A lone tryptophan, set in a loop between a helix and an acidic patch, marks the site on this target, a response regulator from Paraburkholderia. The binder is an antibody Fv. All structures and shifts in binding here come from computation, not experiment.

Target sequence: MLVADDDENGGGALAAYLSLEDMEARAVKSCDEALMVCAAWQPDVTVLDIMMPVYDGFHTARELRKRFDRDLAIVAYTATDSVFVRANPAGALFDAYCQKGTAPAHLVKFLYRLLKKEDGARHGGP

Starting design: VH: EVQLVQSGAEVKKPGESLKISCKGSGYTFTNHRIAWVRQMPGKGLEWMGMINPRLLRSRYSPSFQGQVTISADKSITTAYLQWSSLKASDTAMYYCARRHKPLGNTLDYWGQGTLVTVSS VL: DIVMTQTPLSSPVTLGQPASISCRSSQSLTVPEGHIVLSWLQQRPGQPPRLLIYKGSNRFSGVPDRFSGSGAGTDFTLKISRVEAEDVGVYYCMQTLNGKATFGGGTKVEIK

In silico complex, binder last:
Amino acid sequence: MLVADDDENGGGALAAYLSLEDMEARAVKSCDEALMVCAAWQPDVTVLDIMMPVYDGFHTARELRKRFDRDLAIVAYTATDSVFVRANPAGALFDAYCQKGTAPAHLVKFLYRLLKKEDGARHGGP
Amino acid sequence: EVQLVQSGAEVKKPGESLKISCKGSGYTFTNHRIAWVRQMPGKGLEWMGMINPRLLRSRYSPSFQGQVTISADKSITTAYLQWSSLKASDTAMYYCARRHKPLGNTLDYWGQGTLVTVSS
Amino acid sequence: DIVMTQTPLSSPVTLGQPASISCRSSQSLTVPEGHIVLSWLQQRPGQPPRLLIYKGSNRFSGVPDRFSGSGAGTDFTLKISRVEAEDVGVYYCMQTLNGKATFGGGTKVEIK
């Protein structure tokens, strides 16, 4: 799990929270840092804030898709309204959207569905 | 003990379809991507692409994009490499390998290989 | 795309003597945090490849200490301090930047 948010306290807190849920999580504060970390450590899911300085979440999503194609999930986690995200041509690069200020449990539940809960359902074979 | 066991050798004619398999055991299958690597007779190694078995999403080398399909079935811990229409130039050894993210995304364990021979 | 260039193409060696294999990449494989995304593989005749060295210099489990890797940036070296008969085969460098792989062309090590 990679969290990209220019709010270092918010991004760091989310990464720490996810780590307590047994997710391997790291936080970065810019597009350049996200690409640097992914060069040697490819996450399954990247959680991006849209409103970041210099290079926003749309730019970051484009760069991640150039390098990794669909071999990672990209989730928009931002205060920005979903209508605005969908109106941007780069909005199609995101697999999901979660608005900041809603219950964090919704994001965690979605991430568990992507990363872990399917394994539990598959172990009960004949 | 980590093992990747591949399906047996195949002899095919041009135009036929083929799906070969790679079964992983001794580890949590969904924690590691599986890569497919081609070795043409007497030649080196070529990365074809890989699958993330947790997301069931595949990524391809540009040379193999549209030429093959990489898939997986989590319930039987198996990855697949598939052709819809084989060519004589597909004659090669095909390996699967496990990707290990903490070790610099290296390919740490390899299957025994599947020889595919395509001839009239 | 990252190009991996290996030299020599063939390395005939007297048993018990050292061997040295060079690998050069078209881009730096040392990422800003100091991590190296370069590995060395051995393929013995008739066998699948096996991992020898990861992250430039770390020996994988079960690999004898006569194998060592060094280098950074774009230039890397695999050394075998004393070649044994079982070391005959083809050696490949492999880069894994951004989670995809490219291989060097291979170096055949054989006994004179």
């Amino acid at each position: 799990m990679l969290v990209a948010d220019d709010d270092e306290n918010g991004g760091g807190a989310l990464a720490a929270y996810l780590s307590l849920e047994d997710m391997e999580a790291r936080a970065v504060k810019s597009c350049d840092e996200a690409l640097m970390v992914c060069a040697a450590w490819q996450p399954d899911v990247t959680v991006l804030d849209i409103m970041m300085p210099v290079y926003d979440g749309f730019h970051t999503a484009r760069e991640l898709r150039k390098r990794f194609d669909r071999d990672l999930a990209i989730v928009a986690y931002t205060a920005t309204d979903s209508v605005f995200v969908r109106a941007n041509p780069a909005g199609a690069l995101f697999d999901a959207y979660c608005q900041k200020g809603t219950a964090p449990a919704h994001l965690v539940k979605f991430l568990y569905r992507l990363l872990k809960k399917e394994d539990g359902a598959r172990h009960g074979g004949p | 003990e980590v093992q990747l066991v591949q399906s047996g050798a195949e002899v095919k004619k041009p135009g036929e379809s083929l799906k070969i398999s790679c079964k992983g055991s001794g580890y949590t299958f969904t924690n590691h991507r599986i890569a497919w690597v081609r070795q043409m007779p007497g030649k080196g190694l070529e990365w074809m692409g890989m699958i993330n078995p947790r997301l069931l999403r595949s990524r391809y080398s540009p040379s193999f994009q549209g030429q093959v399909t990489i898939s997986a079935d989590k319930s039987i811990t198996t990855a697949y490499l598939q052709w819809s229409s084989l060519k004589a130039s597909d004659t090669a050894m095909y390996y699967c390998a496990r990707r290990h993210k903490p070790l610099g995304n290296t390919l740490d364990y390899w299957g025994q290989g599947t020889l595919v021979t395509v001839s009239s | 795309d990252i190009v991996m260039t290996q030299t020599p193409l063939s390395s005939p060696v007297t048993l018990g003597q050292p061997a040295s294999i060079s690998c050069r990449s078209s881009q730096s494989l040392t990422v800003p945090e100091g991590h190296i995304v370069l590995s060395w593989l051995q393929q013995r005749p008739g066998q699948p490849p096996r991992l020898l060295i990861y992250k430039g210099s770390n020996r994988f489990s079960g690999v004898p200490d006569r194998f060592s890797g060094s280098g950074a940036g774009t230039d890397f070296t695999l050394k075998i301090s004393r070649v044994e008969a079982e070391d005959v085969g083809v050696y490949y460098c492999m880069q894994t930047l951004n989670g995809k792989a490219t291989f060097g062309g291979g170096t055949k090590v054989e006994i004179k």

Binder residues are marked HC (heavy chain) or LC (light chain) and numbered sequentially along each chain. Unmarked residues belong to the target. The starting design is the first lead.

## Design 1: LC V37L

LC Val37, in CDR-L1, rests against Ala40. What consequence does LC V37L have for binding?

Essentially none is predicted, so the current lead stays. The leucine also rests on Ala40, which suggests that either aliphatic side chain suffices. Elsewhere, HC Arg33 loses its salt bridge to Asp44 without evident cost.

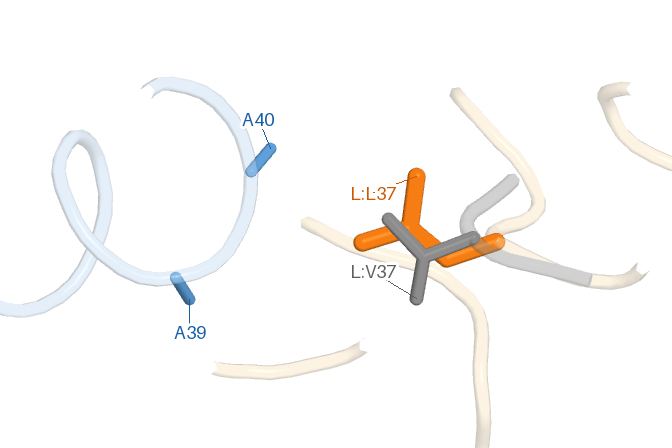
LC V37L beside Ala39 and Ala40, with the old side chain gray, the new one orange and target residues blue. Dashes in these pictures mark polar contacts in a single prediction; some don't hold up in repeat predictions, and the text doesn't count them.

## Design 2: HC R99F

HC Arg99, in CDR-H3, lies against Gln42 and hydrogen-bonds to it. What is the expected effect of HC R99F?

It is expected to enhance binding, and this design becomes the current lead. The phenylalanine gives up the hydrogen bond but stays against Gln42, while HC Arg33 and HC Asn52 gain bonds to the backbones of Gln42 and Asp71, respectively. A flat, neutral ring may cover the glutamine while letting its neighbors settle.

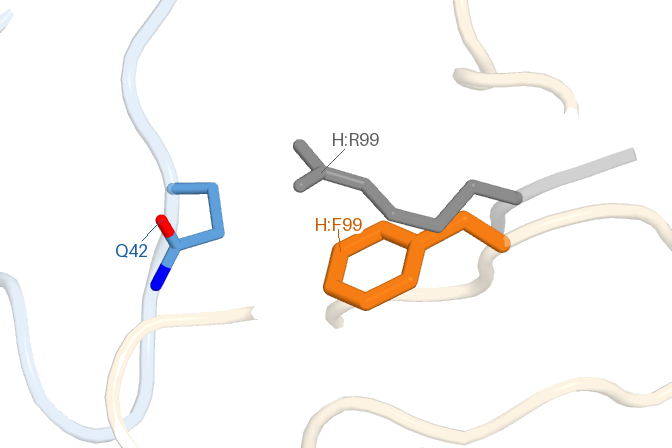
HC R99F beside Gln42.

## Design 3: HC N105S

HC Asn105, in CDR-H3, bonds to the Ala39 backbone and touches Ala40. Does HC N105S make a worse binder than the current lead?

No, predicted binding is about the same, and the substitution is not kept. The serine bonds to Gln42 and the Ala40 backbone, but HC Phe99 and HC Lys101 lose contacts around Trp41 and Gln42. Gains and losses plausibly cancel.

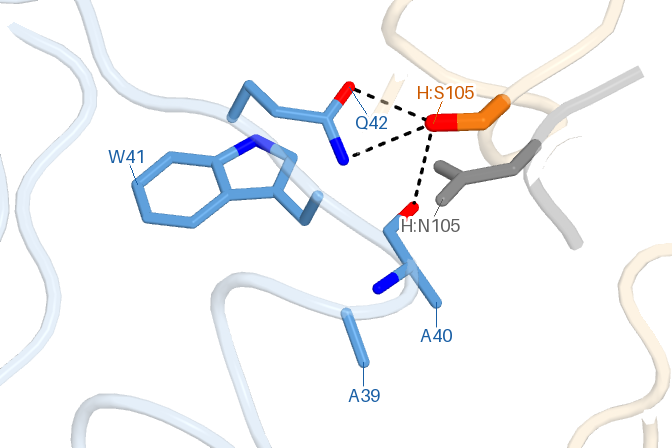
HC N105S with Ala39, Ala40, Trp41 and Gln42.

## Design 4: HC R33Y, LC N98V

HC Arg33, in CDR-H1, forms a salt bridge with Asp71 and bonds to the backbones of Gln42, Pro43 and Asp71. LC Asn98, in CDR-L3, touches Phe68 and pairs backbone to backbone with Ala39. True or false: HC R33Y with LC N98V strengthens binding?

False; predicted binding is far weaker, and both are dropped. The variant cannot be placed reliably on the target. Tyrosine lacks arginine's charge and multiple hydrogen-bond donors, a likely cause, though the valine may contribute.

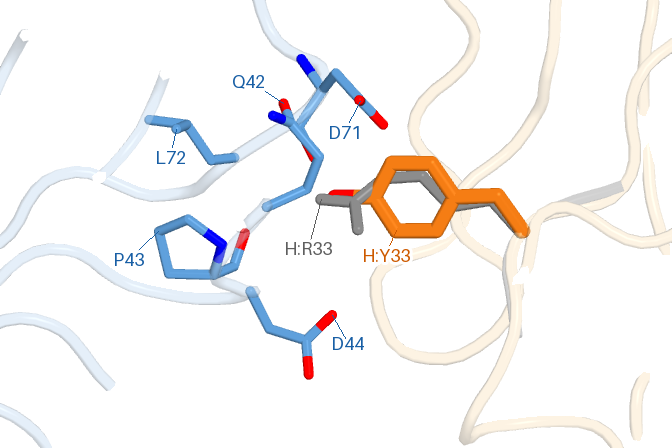
HC R33Y, laid onto the earlier design's pose, near Gln42, Asp44 and Asp71.

## Design 5: HC R33W, LC T96W

HC Arg33 spans the loops bearing Gln42 and Asp71, while LC Thr96, in CDR-L3, only grazes Ala39. What do HC R33W and LC T96W do to binding?

Computed binding becomes much weaker, so the current lead stands. No trustworthy arrangement emerges. Lost arginine bonds or crowding by either bulky ring could be responsible.

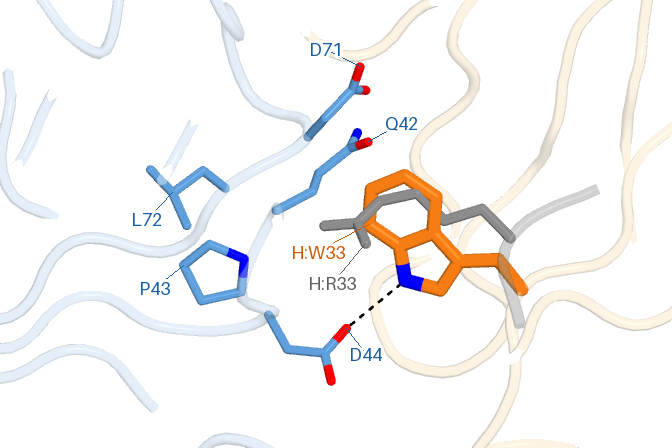
HC R33W near Gln42, Pro43, Asp44 and Asp71.

## Design 6: HC R33L

Besides its polar bonds, HC Arg33 presses against Asp71. What effect should be expected from HC R33L alone?

It is expected to diminish binding greatly and is set aside. The binder's placement is again uncertain, but this design isolates the position. Leucine offers neither charge nor side-chain hydrogen bonds, so the arginine's polar network appears to anchor the interface.

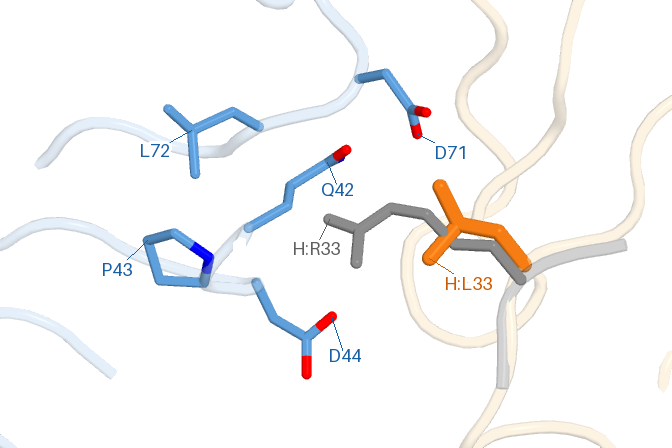
HC R33L near Gln42, Pro43, Asp44 and Asp71.

## Design 7: HC R59M, LC N98T

HC Arg59, in CDR-H2, bonds to the Arg67 backbone and lies against Phe68 and Asp71. LC Asn98 meets Ala39 and Phe68. Is the binder worse after HC R59M and LC N98T?

Yes, it is predicted to bind far worse, and neither is kept. The model is too uncertain to show new contacts. Methionine cannot replace arginine's hydrogen bond, which may matter, but its effect cannot be separated from the threonine's.

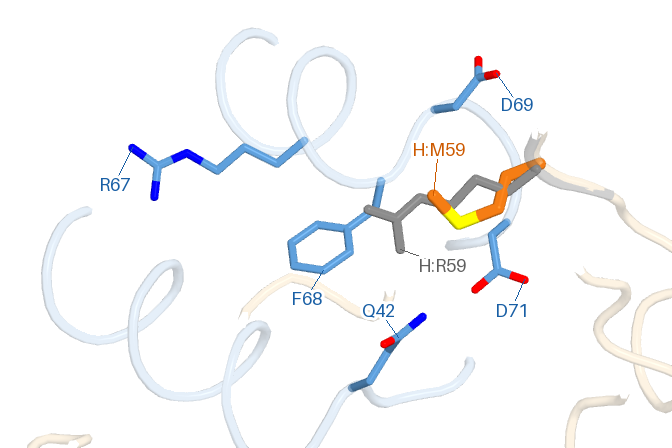
HC R59M near Gln42, Arg67, Phe68 and Asp71.

## Design 8: HC R33H, HC R57Q

HC Arg33 pairs with Asp71. HC Arg57, in CDR-H2, pairs with Asp95 but sits near the like charges of Arg65 and Arg70. True or false: HC R33H with HC R57Q strengthens binding?

False; modelled binding falls sharply, and the current lead remains. The histidine hydrogen-bonds to Asp71 without the salt bridge or backbone bonds. The glutamine touches Arg70 and Asp71 but loses Asp95. These losses probably outweigh any relief from repulsion.

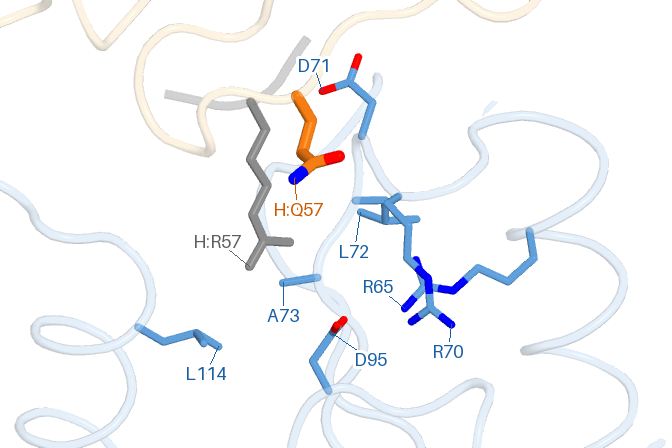
HC R57Q among Arg65, Arg70, Asp71 and Asp95.

## Design 9: HC R33T, LC G99A

HC Arg33 holds Asp71 and nearby backbone, while LC Gly99, in CDR-L3, just brushes Ala39 and Gln42. What follows from HC R33T with LC G99A?

Predicted binding becomes far weaker, and both are discarded. No dependable complex results. Threonine is presumably too short and uncharged to stand in for arginine, and the alanine's share is unknown.

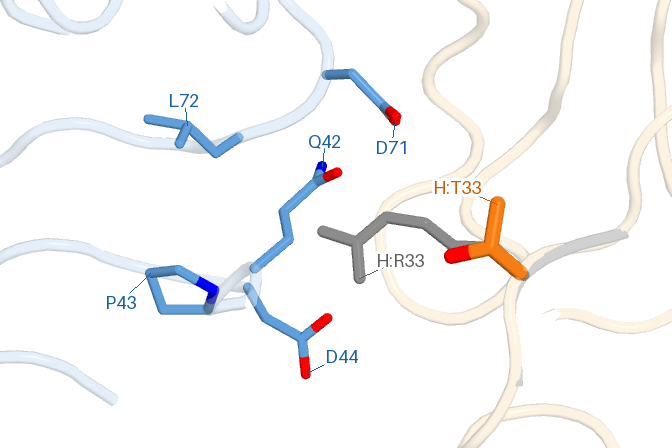
HC R33T near Gln42, Pro43, Asp44 and Asp71.

## Design 10: HC N52G, HC L56R

In CDR-H2, HC Asn52 bonds to Asp44 and the Asp71 backbone, and HC Leu56 leans on Glu118. What is the expected effect of HC N52G with HC L56R?

The pair is expected to diminish binding severely and is not adopted. The glycine scarcely reaches Asp71, the arginine only skims Arg122, and HC Leu55 leaves Leu72 and Ala73. Losing the asparagine's bonds and loosening the loop is a plausible cause, though neither substitution is tested alone.

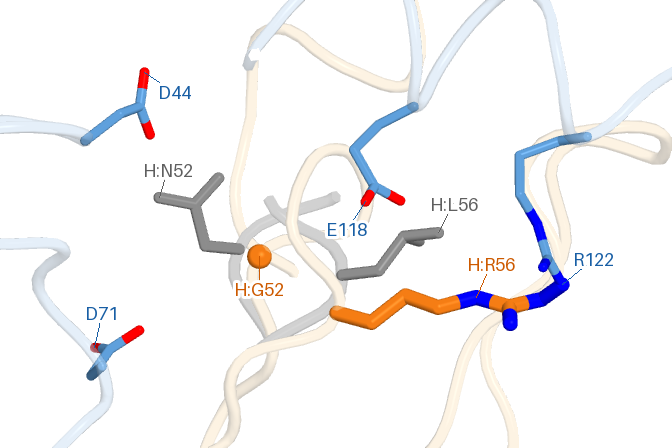
HC N52G and HC L56R with Asp44, Asp71, Glu118 and Arg122.

## Design 11: HC L56H, HC P102G

HC Leu56 touches Glu118, while HC Pro102, in CDR-H3, has no lasting target contact. Do HC L56H and HC P102G make a worse binder than the current lead?

No, it is predicted to bind better and becomes the current lead. The histidine holds no consistent contact, and the glycine merely grazes Trp41. HC Leu55 moves from Leu72 to Asp44 and Leu115, HC Arg59 gains a bond to Gln42, and HC Asn52 loses its bond to Asp71. The loops may settle more favorably, but the contacts single out neither substitution.

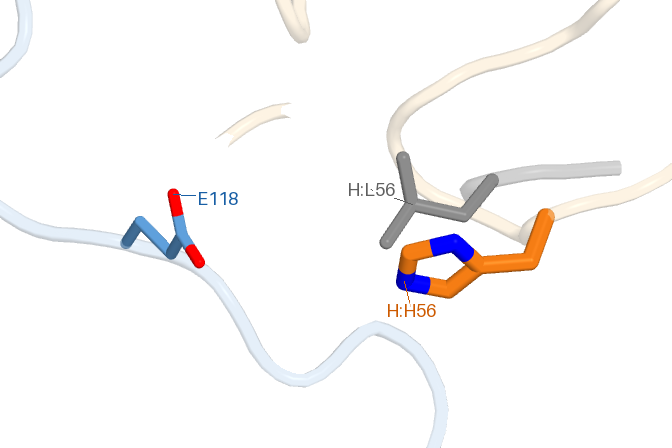
HC L56H with Glu118.

## Design 12: LC N98W

LC Asn98 now lies against Ala39, Arg67 and Phe68, keeping its backbone bond to Ala39. True or false: LC N98W strengthens binding?

False; computed binding is essentially unchanged, so the asparagine stays. The tryptophan retains those contacts and adds Leu35 and Cys38, while framework residue HC Lys74 leaves Glu118 and HC Asn105 leaves Ala40. The site seems to have room for a large ring without rewarding it.

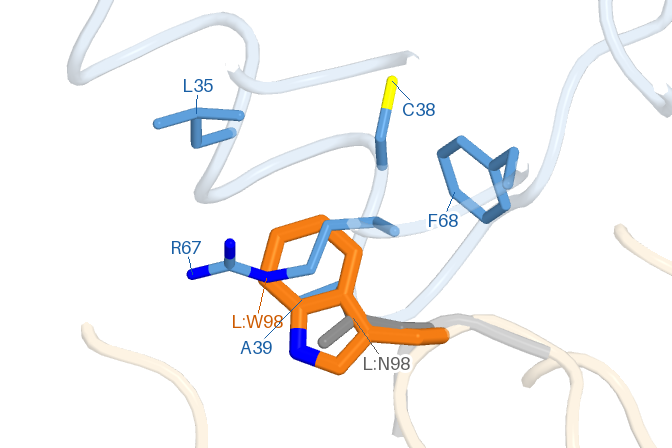
LC N98W with Leu35, Cys38, Ala39, Arg67 and Phe68.

## Design 13: HC R54Y

HC Arg54, in CDR-H2, rests on Leu115. What consequence does HC R54Y have?

Predicted binding becomes weaker, and the arginine is retained. The tyrosine also rests on Leu115, and only the contact between HC Lys74 and Glu118 disappears, so contacts explain little. A positive charge near Asp44, this arginine's partner in the starting design, may help.

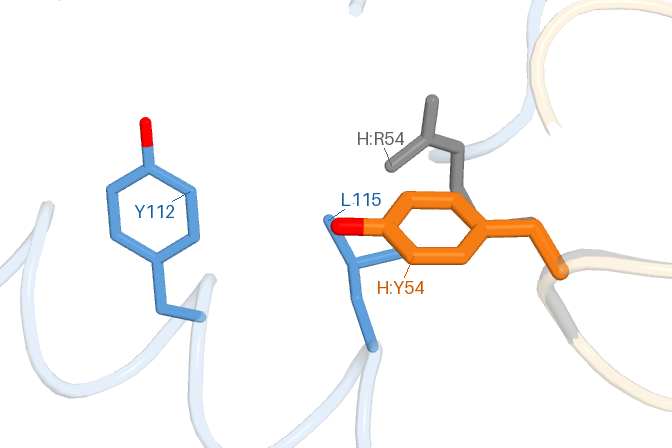
HC R54Y near Tyr112 and Leu115, with the old binder laid onto the new pose.

## Design 14: HC R59Y, LC N98Y

HC Arg59 bonds to Gln42 and the Arg67 backbone and touches Phe68 and Asp71. LC Asn98 meets Ala39, Arg67 and Phe68. What should be expected of HC R59Y with LC N98Y?

They are expected to diminish binding greatly, and neither carries forward. HC Tyr59 touches Asp69 and Asp71 without the arginine's bonds, and HC Arg33 loses its bond to the Asp71 backbone. LC Tyr98 adds bonds to Arg67 and the Leu35 backbone. Since tryptophan is tolerated at that LC position, the HC substitution is the likelier cause.

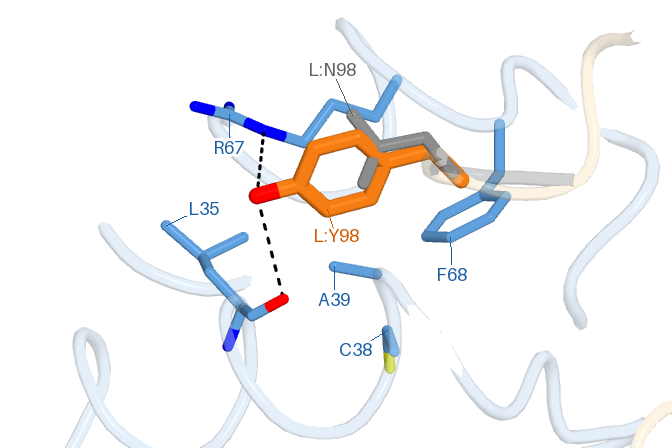
LC N98Y with Leu35, Cys38, Ala39, Arg67 and Phe68.

## Design 15: HC F99N, HC K101L

In CDR-H3, HC Phe99 covers Gln42, while HC Lys101 lies along Trp41 and Gln42 and forms a salt bridge with Glu24. Is the binder worse after HC F99N and HC K101L?

Yes, it is predicted to bind far worse, and both are rejected. The asparagine keeps no stable contact, the leucine preserves the packing but not the salt bridge, and HC Asn105 loses its hold on Ala39 and Trp41. Both the missing ring and the missing charge could contribute.

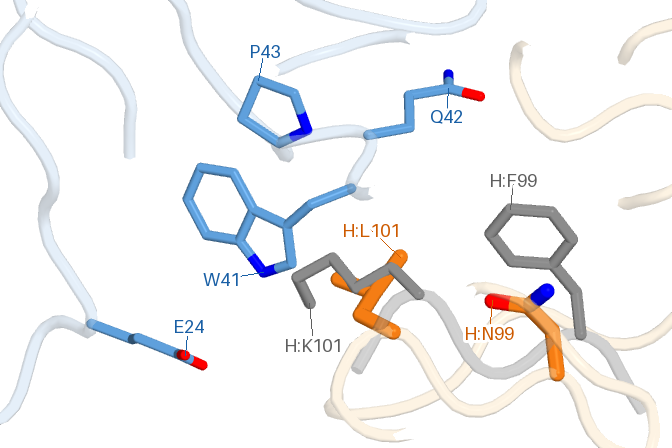
HC F99N and HC K101L with Glu24, Trp41, Gln42 and Pro43.

## The best design and its lessons

Design 11 is best overall, carrying HC R99F, HC L56H and HC P102G. It is predicted to bind far better than the start, with moderate confidence in the modelled interface.

Final design: VH: EVQLVQSGAEVKKPGESLKISCKGSGYTFTNHRIAWVRQMPGKGLEWMGMINPRLHRSRYSPSFQGQVTISADKSITTAYLQWSSLKASDTAMYYCARFHKGLGNTLDYWGQGTLVTVSS VL: DIVMTQTPLSSPVTLGQPASISCRSSQSLTVPEGHIVLSWLQQRPGQPPRLLIYKGSNRFSGVPDRFSGSGAGTDFTLKISRVEAEDVGVYYCMQTLNGKATFGGGTKVEIK

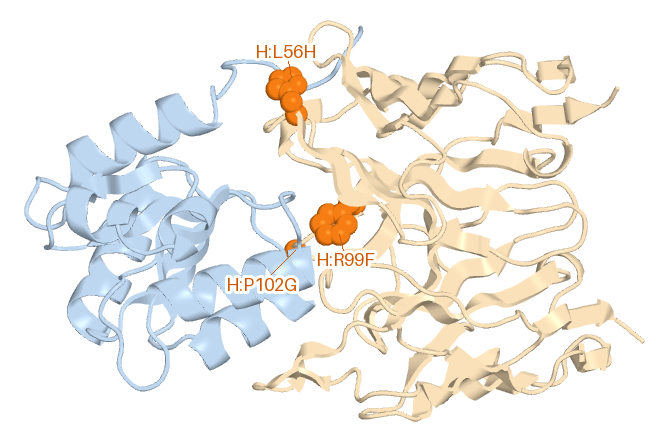
The whole final complex, with the target pale blue, the binder pale orange and side chains that differ from the start as orange spheres.

Most clearly, the predictions favor HC Arg33, whose charged tip engages Asp44, Asp71 and the surrounding backbone. Every design replacing it fares far worse. They also favor HC Phe99 against Gln42, and HC Arg54 over tyrosine. Paired substitutions give less direct support to hydrogen-bond donors at HC Asn52 and HC Arg59, and to positive charges at HC Arg57 for Asp95 and HC Lys101 for Glu24.

Extra bulk at LC Val37 or LC Asn98 brings no predicted gain. The predictions favor keeping the heavy chain's polar network intact, and avoiding aromatic, aliphatic or shorter replacements for the arginines that hold the target around Asp44 and Asp71.